Mutating a nanobody against a TPR-repeat protein

The target is a TPR-repeat protein from Methanothrix harundinacea, or possibly one domain of it: MKRPSEALDCYDVAAGIDPTDGAVWRNRGTILQSLGRLEEAVESYDRALAIDPASADLWYIRGTALDGLMRHEEAIESYDSALAINPGDARSWNRKGDAFYKLGQHRKAVECYDKFIELSSR

The starting binder is a 117-residue nanobody: QVQLQESGGGLVQPGGSLRLSCAASGSISKFPFMGWYRQAPGKQRELVAAILDNGEETYADSVKGRFTISRDNAKNTVYLQMNSLKPEDTAVYYCTALEDGSSPFYWGQGTQVTVSS

Predicted starting complex, target first:
Amino acid sequence: MKRPSEALDCYDVAAGIDPTDGAVWRNRGTILQSLGRLEEAVESYDRALAIDPASADLWYIRGTALDGLMRHEEAIESYDSALAINPGDARSWNRKGDAFYKLGQHRKAVECYDKFIELSSR
Amino acid sequence: QVQLQESGGGLVQPGGSLRLSCAASGSISKFPFMGWYRQAPGKQRELVAAILDNGEETYADSVKGRFTISRDNAKNTVYLQMNSLKPEDTAVYYCTALEDGSSPFYWGQGTQVTVSS
């Protein structure tokens, strides 16, 4: 596998050639996230979402980057966007619960965890 | 890896009481969420009560005022006191716990509660 910094250079070139390729922006974001450059990762995911806003997976991973930045309210909004597209996404329910828990909104956290458990028990 | 074991189920007449226990093989102080679920024959599993590590309790509407959840961290045990039992409370009751943030949840094997005359 290419080193993450070399992979990032490749995606930077690809984005320069075709900035309308949502997959390039998504992949750039995941590399940035693996490097701990979370603000830049969110920016890349936002560019990918501007191209294809109907991707539940992309809203989910954007939420995880926001959680890593301790921006929990924004993460919840991102998970809600993922759940609007795919309400059966147990991952998003679990992460939303964790974000509410960290915000001290414990009743809402329990509601999310209940949904996560329900979907994971099917 | 924590194991959960339920006990205290049985047959009881309507209006009776039971106390369920959920003993953990390890410390429960690290679980932000512990709860009791139940599954009646032919129905989906549903949340009955949950207790957070800060002591906050949550109840299904159908059991509010009748059931009380509590935790005893020193004994690594969560309890469900069930009063004023009704036939519709008949189910297998499962204890569950979630670790912080990312781990799969843990289930007990269940204990049967039967409420019939």

The site lies on the target's helices. It offers the aromatic rings of Y101, Y113 and F116, the aliphatic A109, V110 and I117, the polar N94, H106, S120 and S121, and the charged D98, D114 and R107.

All structures and binding changes here are computed predictions, not laboratory observations. Each trial mutates the best design so far, the incumbent. Numbering is sequential along each chain and follows no antibody scheme. Mutated positions always belong to the binder, which starts without a reliable pose on the target.

Trial 1 changes P to W at position 32 in CDR1 and G to Y at position 101 in CDR3. Predicted affinity falls. Both mutations add large rings, but neither design docks convincingly, so no contacts explain the result.

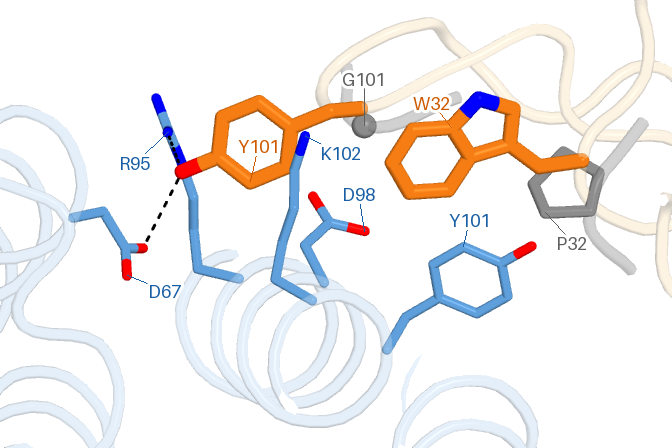
P to W at 32 and G to Y at 101 with target D67, R95, D98, Y101 and K102, showing old side chains in gray, new ones in orange and target residues in blue. Dashes in these pictures mark polar contacts in a single prediction; the text goes by what most predictions agree on, which may be fewer bonds.

Trial 2 combines P to Y at position 32, L to K at position 52 in CDR2 and F to I at position 105 in CDR3. The set is computed to be unfavorable. It adds one ring, removes another and introduces a charge, while the pose stays uncertain.

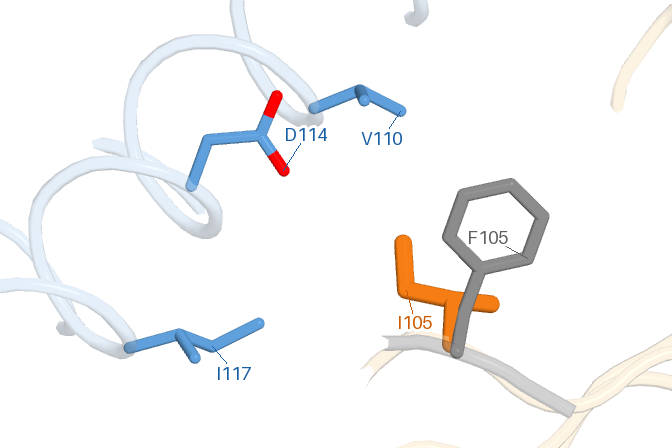
F to I at 105 with target V110, D114 and I117, the old binder overlaid on the new pose.

Trial 3 makes two CDR2 mutations, L to H at position 52 and E to H at position 56, and predicted affinity falls. Histidines replace a hydrophobic and an acidic side chain without establishing a clear interface.

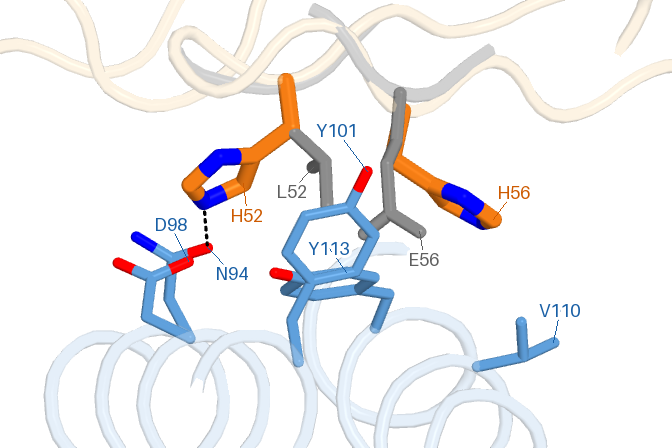
L to H at 52 and E to H at 56 with target N94, D98, Y101, V110 and Y113, the old binder overlaid on the new pose.

Trial 4 changes D to S at position 53 and T to N at position 58, both in CDR2, plus G to S at position 101. These small polar replacements are computed to be unfavorable. Again there is no dependable pose to interpret.

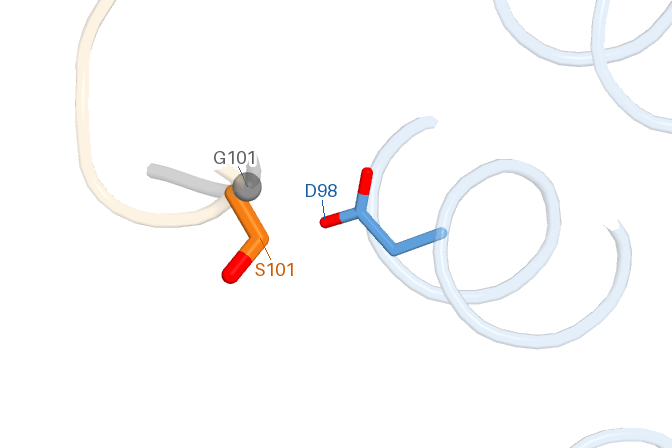
G to S at 101 with target D98.

In trial 5, A to H at position 50 in CDR2 accompanies G to Y at position 101. Predicted affinity falls. Both positions gain bulk, and the binder's placement remains unresolved.

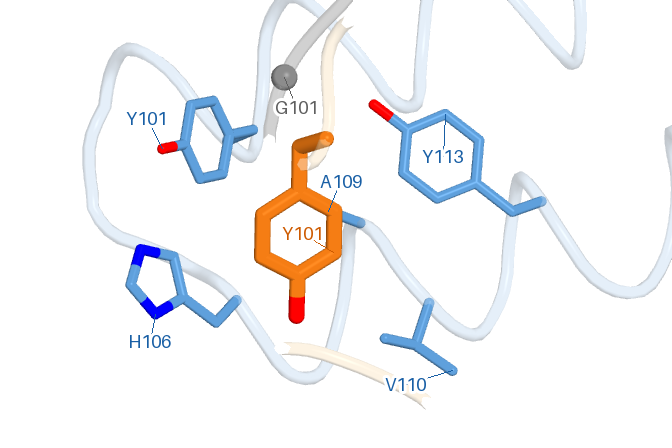
G to Y at binder position 101 with target Y101, H106, A109, V110 and Y113, the old binder overlaid on the new pose.

Trial 6 pairs L to H at position 52 with T to Y at position 58. The pair is computed to be unfavorable, with no trustworthy contacts to say why. The starting design is still the incumbent.

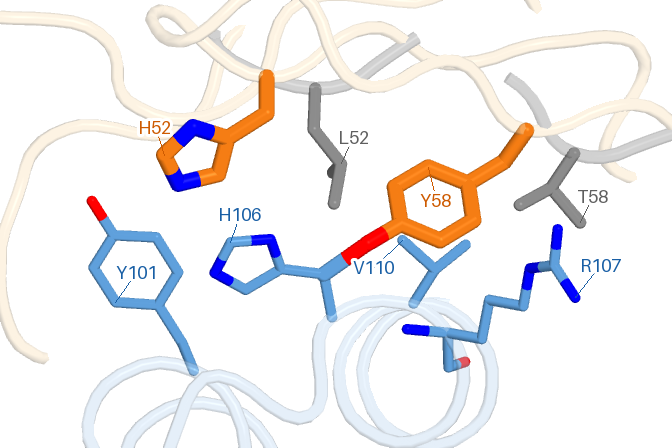
L to H at 52 and T to Y at 58 with target Y101, H106, R107 and V110.

Trial 7 changes D to L at position 100 and F to L at position 105, both in CDR3. Predicted affinity rises, and both mutations are kept. A credible pose appears, with binder L100 against target D98 and Y101, and binder L105 against target I117. Removing an acid near target D98 may relieve repulsion, and leucine is a natural partner for isoleucine, though the two contributions cannot be separated.

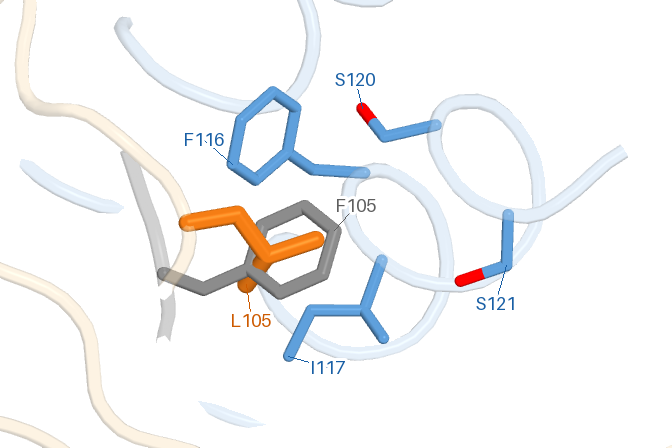
F to L at 105 with target F116, I117, S120 and S121.

Trial 8 introduces P to Q at position 32 and D to G at position 53. Predicted affinity rises sharply, giving a new incumbent. Where the proline touches target Y101, the glutamine reaches Y113 too. The glycine gives up the aspartate's hydrogen bond to target Y101 and most of its contact there.

Elsewhere, binder L52 settles against both target tyrosines and framework Y37 meets target D114, while binder E56 loses a hydrogen bond to target H106 and binder L100 leaves target Y101. The pair plausibly lets the loops fit more closely around the tyrosines, outweighing the lost bonds.

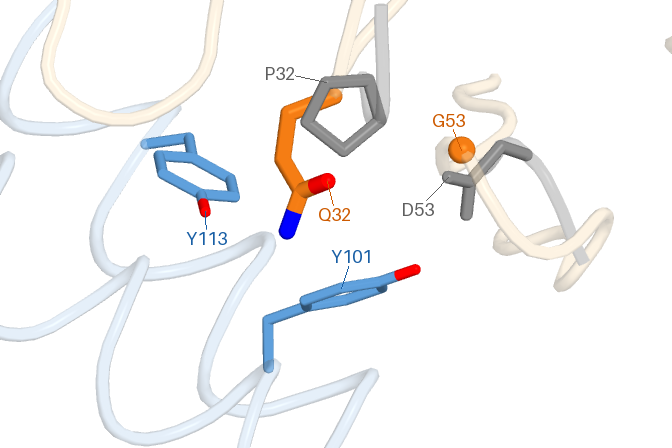
P to Q at 32 and D to G at 53 with target Y101 and Y113.

Trial 9 changes E to A at position 56 and T to D at position 58. The combination is computed to be favorable and carries forward. The alanine rests on target H106, as the glutamate does. The aspartate keeps the threonine's contact with target V110 and adds a salt bridge to R107. In effect, CDR2's negative charge moves to where it has a partner, which may explain the gain.

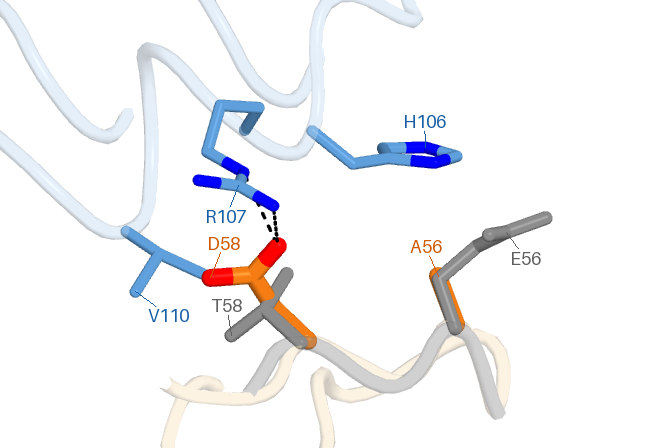
T to D at 58 and E to A at 56 with target H106, R107 and V110.

Trial 10 brings Q to N at position 32, D to N at position 58 and L to R at position 105. Predicted affinity falls. Binder N32 hydrogen bonds to target Y101 and Y113 but no longer packs against the latter. Neutral N58 forfeits the salt bridge to target R107, and the arginine loses the leucine's contact with target I117. The new hydrogen bonds apparently cannot cover these losses.

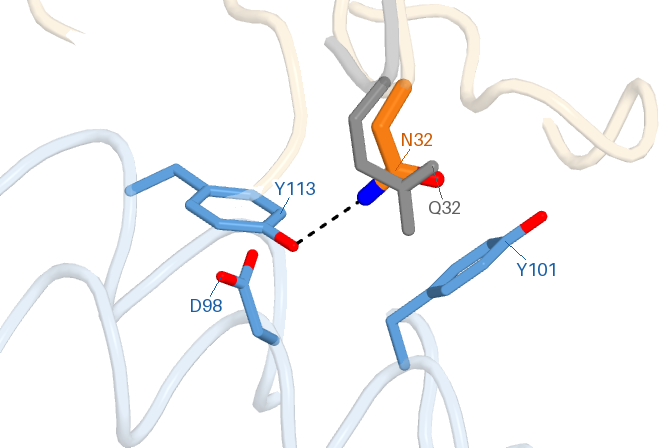
Q to N at 32 with target D98, Y101 and Y113.

Trial 11 changes Y to L at position 59 in CDR2 and L to W at position 98 in CDR3. This is computed to be unfavorable. Either residue at 59 only grazes target R107. The tryptophan keeps the leucine's contacts with target Y113 and F116 and adds I117. Binder Q32 gains a hydrogen bond to target Y113, but the backbone of binder G101 loses one to target D98. The larger ring may displace CDR3, although the contacts give no clear answer.

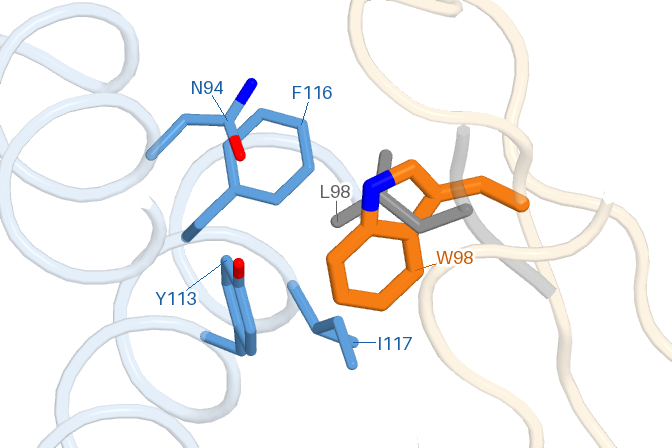
L to W at 98 with target N94, Y113, F116 and I117.

Trial 12 pairs G to L at position 53 with S to D at position 103 in CDR3. Predicted affinity is essentially unchanged, and the incumbent stays. Position 53 still just brushes target Y101, position 103 loses its faint contact with target F116, and binder Q32 gains a hydrogen bond to target Y113. Both mutated residues sit at the margin, perhaps explaining the tolerance.

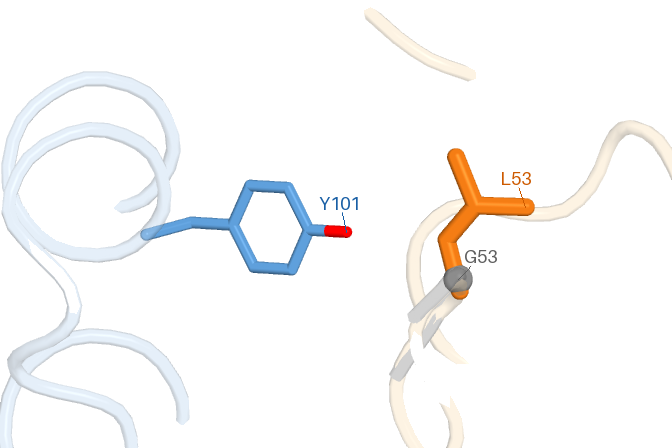
G to L at 53 with target Y101.

Trial 13 changes L to F at position 52, L to D at position 100 and L to M at position 105. Predicted affinity falls steeply. The phenylalanine retains target Y101, H106 and V110 but trades Y113 for A109. The aspartate leaves target D98, possibly repelled, and only skims N94. The methionine keeps target I117 and adds F116. Among other shifts, binder F33 loses target I117 and binder A50 loses target V110, suggesting a wider disturbance that the new contacts do not repair.

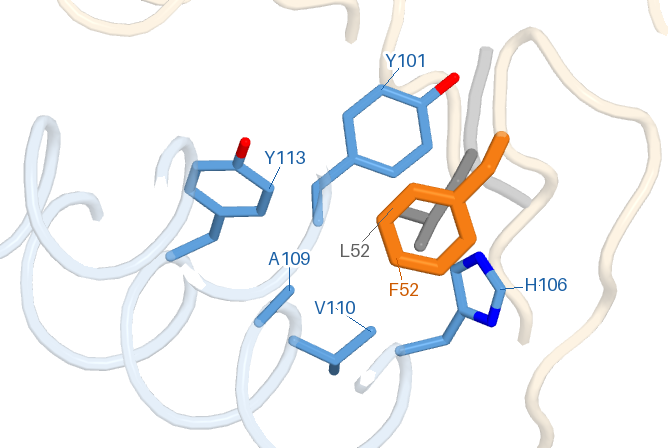
L to F at 52 with target Y101, H106, A109, V110 and Y113.

Trial 14 combines K to R at position 30 in CDR1, Q to K at position 32 and S to D at position 103. Predicted affinity rises, and all three join the incumbent. Binder K32 lets go of target Y101 but stays against Y113, forming a salt bridge with D98 and a hydrogen bond to N94. Lysine suits this spot, with a long hydrocarbon stem for the ring and a positive tip for the acid.

Binder D103 now rests on target F116, while binder L100 and G101 lose their contacts with target D98. Position 30 has no lasting contact before or after. The lysine is the likeliest contributor, but it is not tested alone.

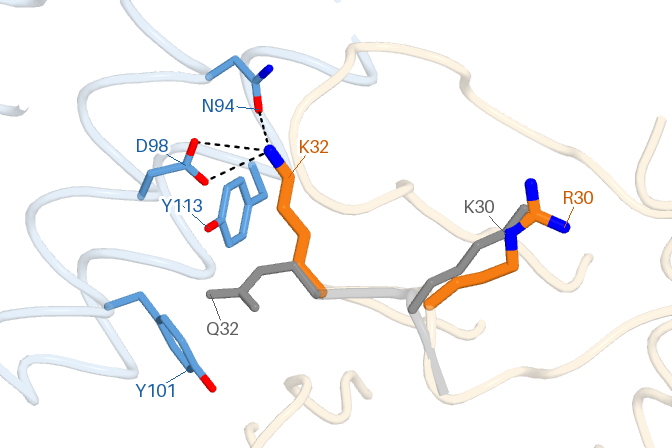
Q to K at 32 and K to R at 30 with target N94, D98, Y101 and Y113.

Trial 15 changes F to H at position 33 in CDR1, L to N at position 52 and L to R at position 98. The set is computed to be strongly unfavorable, and the pose becomes unreliable. In the incumbent, all three residues touch target Y113, and F33 and L98 also cover target I117. Making them polar or charged probably dismantles the hydrophobic center of the interface.

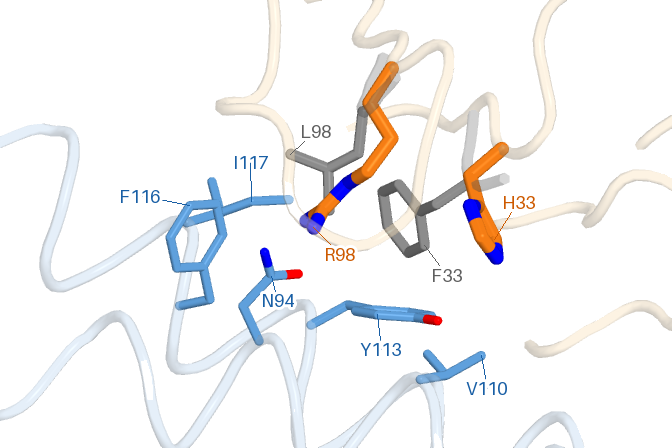
L to R at 98 and F to H at 33 with target N94, V110, Y113, F116 and I117, the variant overlaid on the earlier pose.

Trial 16 makes K to M at position 32 and F to T at position 33. Predicted affinity falls a long way, and the binder again lacks a dependable placement. Methionine cannot form the lysine's salt bridge with target D98, and threonine offers much less surface than phenylalanine to target Y113 and I117. Either loss, or both, could be responsible.

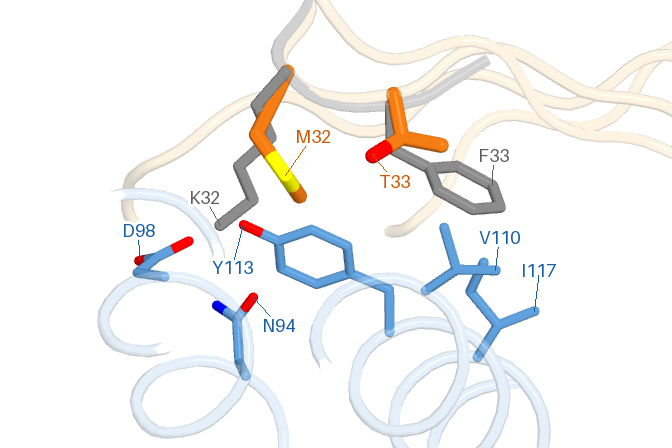
K to M at 32 and F to T at 33 with target N94, D98, V110, Y113 and I117, the variant overlaid on the earlier pose.

Trial 17 changes F to H at position 33, D to T at position 58 and D to Q at position 103. The result is computed to be highly unfavorable. The histidine still touches target Y113, but both it and binder L98 lose target I117. The threonine keeps target V110 without the salt bridge to R107, and the glutamine leaves target F116. Losses in packing and charge pairing probably add up.

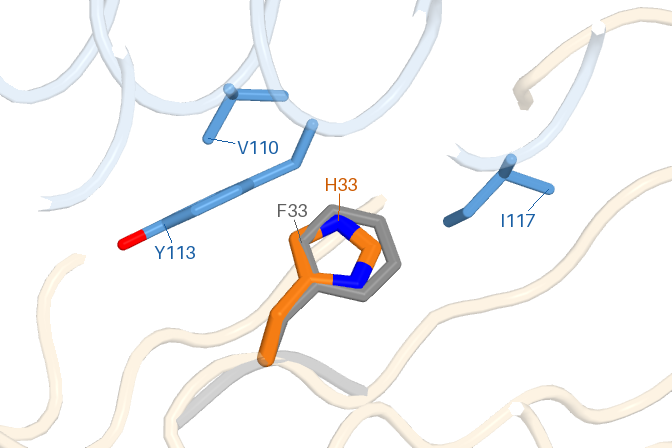
F to H at 33 with target V110, Y113 and I117.

The best design overall comes from trial 14: QVQLQESGGGLVQPGGSLRLSCAASGSISRFKFMGWYRQAPGKQRELVAAILGNGAEDYADSVKGRFTISRDNAKNTVYLQMNSLKPEDTAVYYCTALELGSDPLYWGQGTQVTVSS

It carries R30, K32, G53, A56, D58, L100, D103 and L105. Its interface is modelled with confidence, and its predicted affinity is far above that of the start.

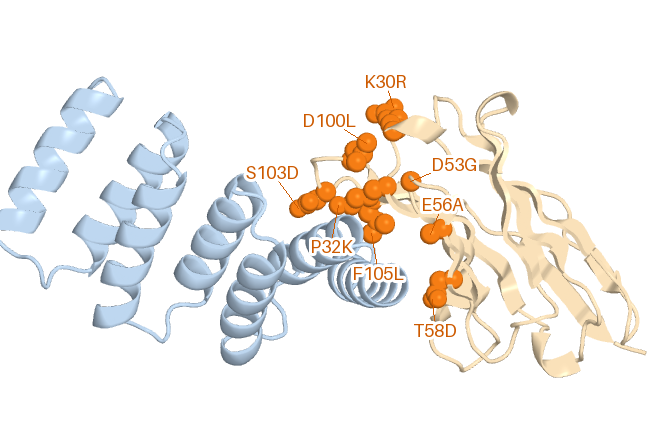
The final complex, with the target in pale blue, the binder in pale orange and side chains that differ from the start as orange spheres.

The predictions favor a hydrophobic center flanked by complementary charges. Binder F33, L52, L98 and L105 together cover target Y101, V110, Y113, F116 and I117, with an aromatic ring at 33 and leucines at the other three. Around them, the favored design has a positive side chain at 32 for target D98 and a negative one at 58 for target R107. Unchanged binder residues add hydrogen bonds: Y37 to target D114, N54 to target Y101 and H106, and W107 to target S121. Small residues suffice at 53 and 56.

Because the mutations come in groups, advice on any one position is an inference. With that limit, the predictions argue against polar replacements in the hydrophobic center, bulkier rings at 52 or 98, an acid at 100 near target D98, and giving up either salt bridge.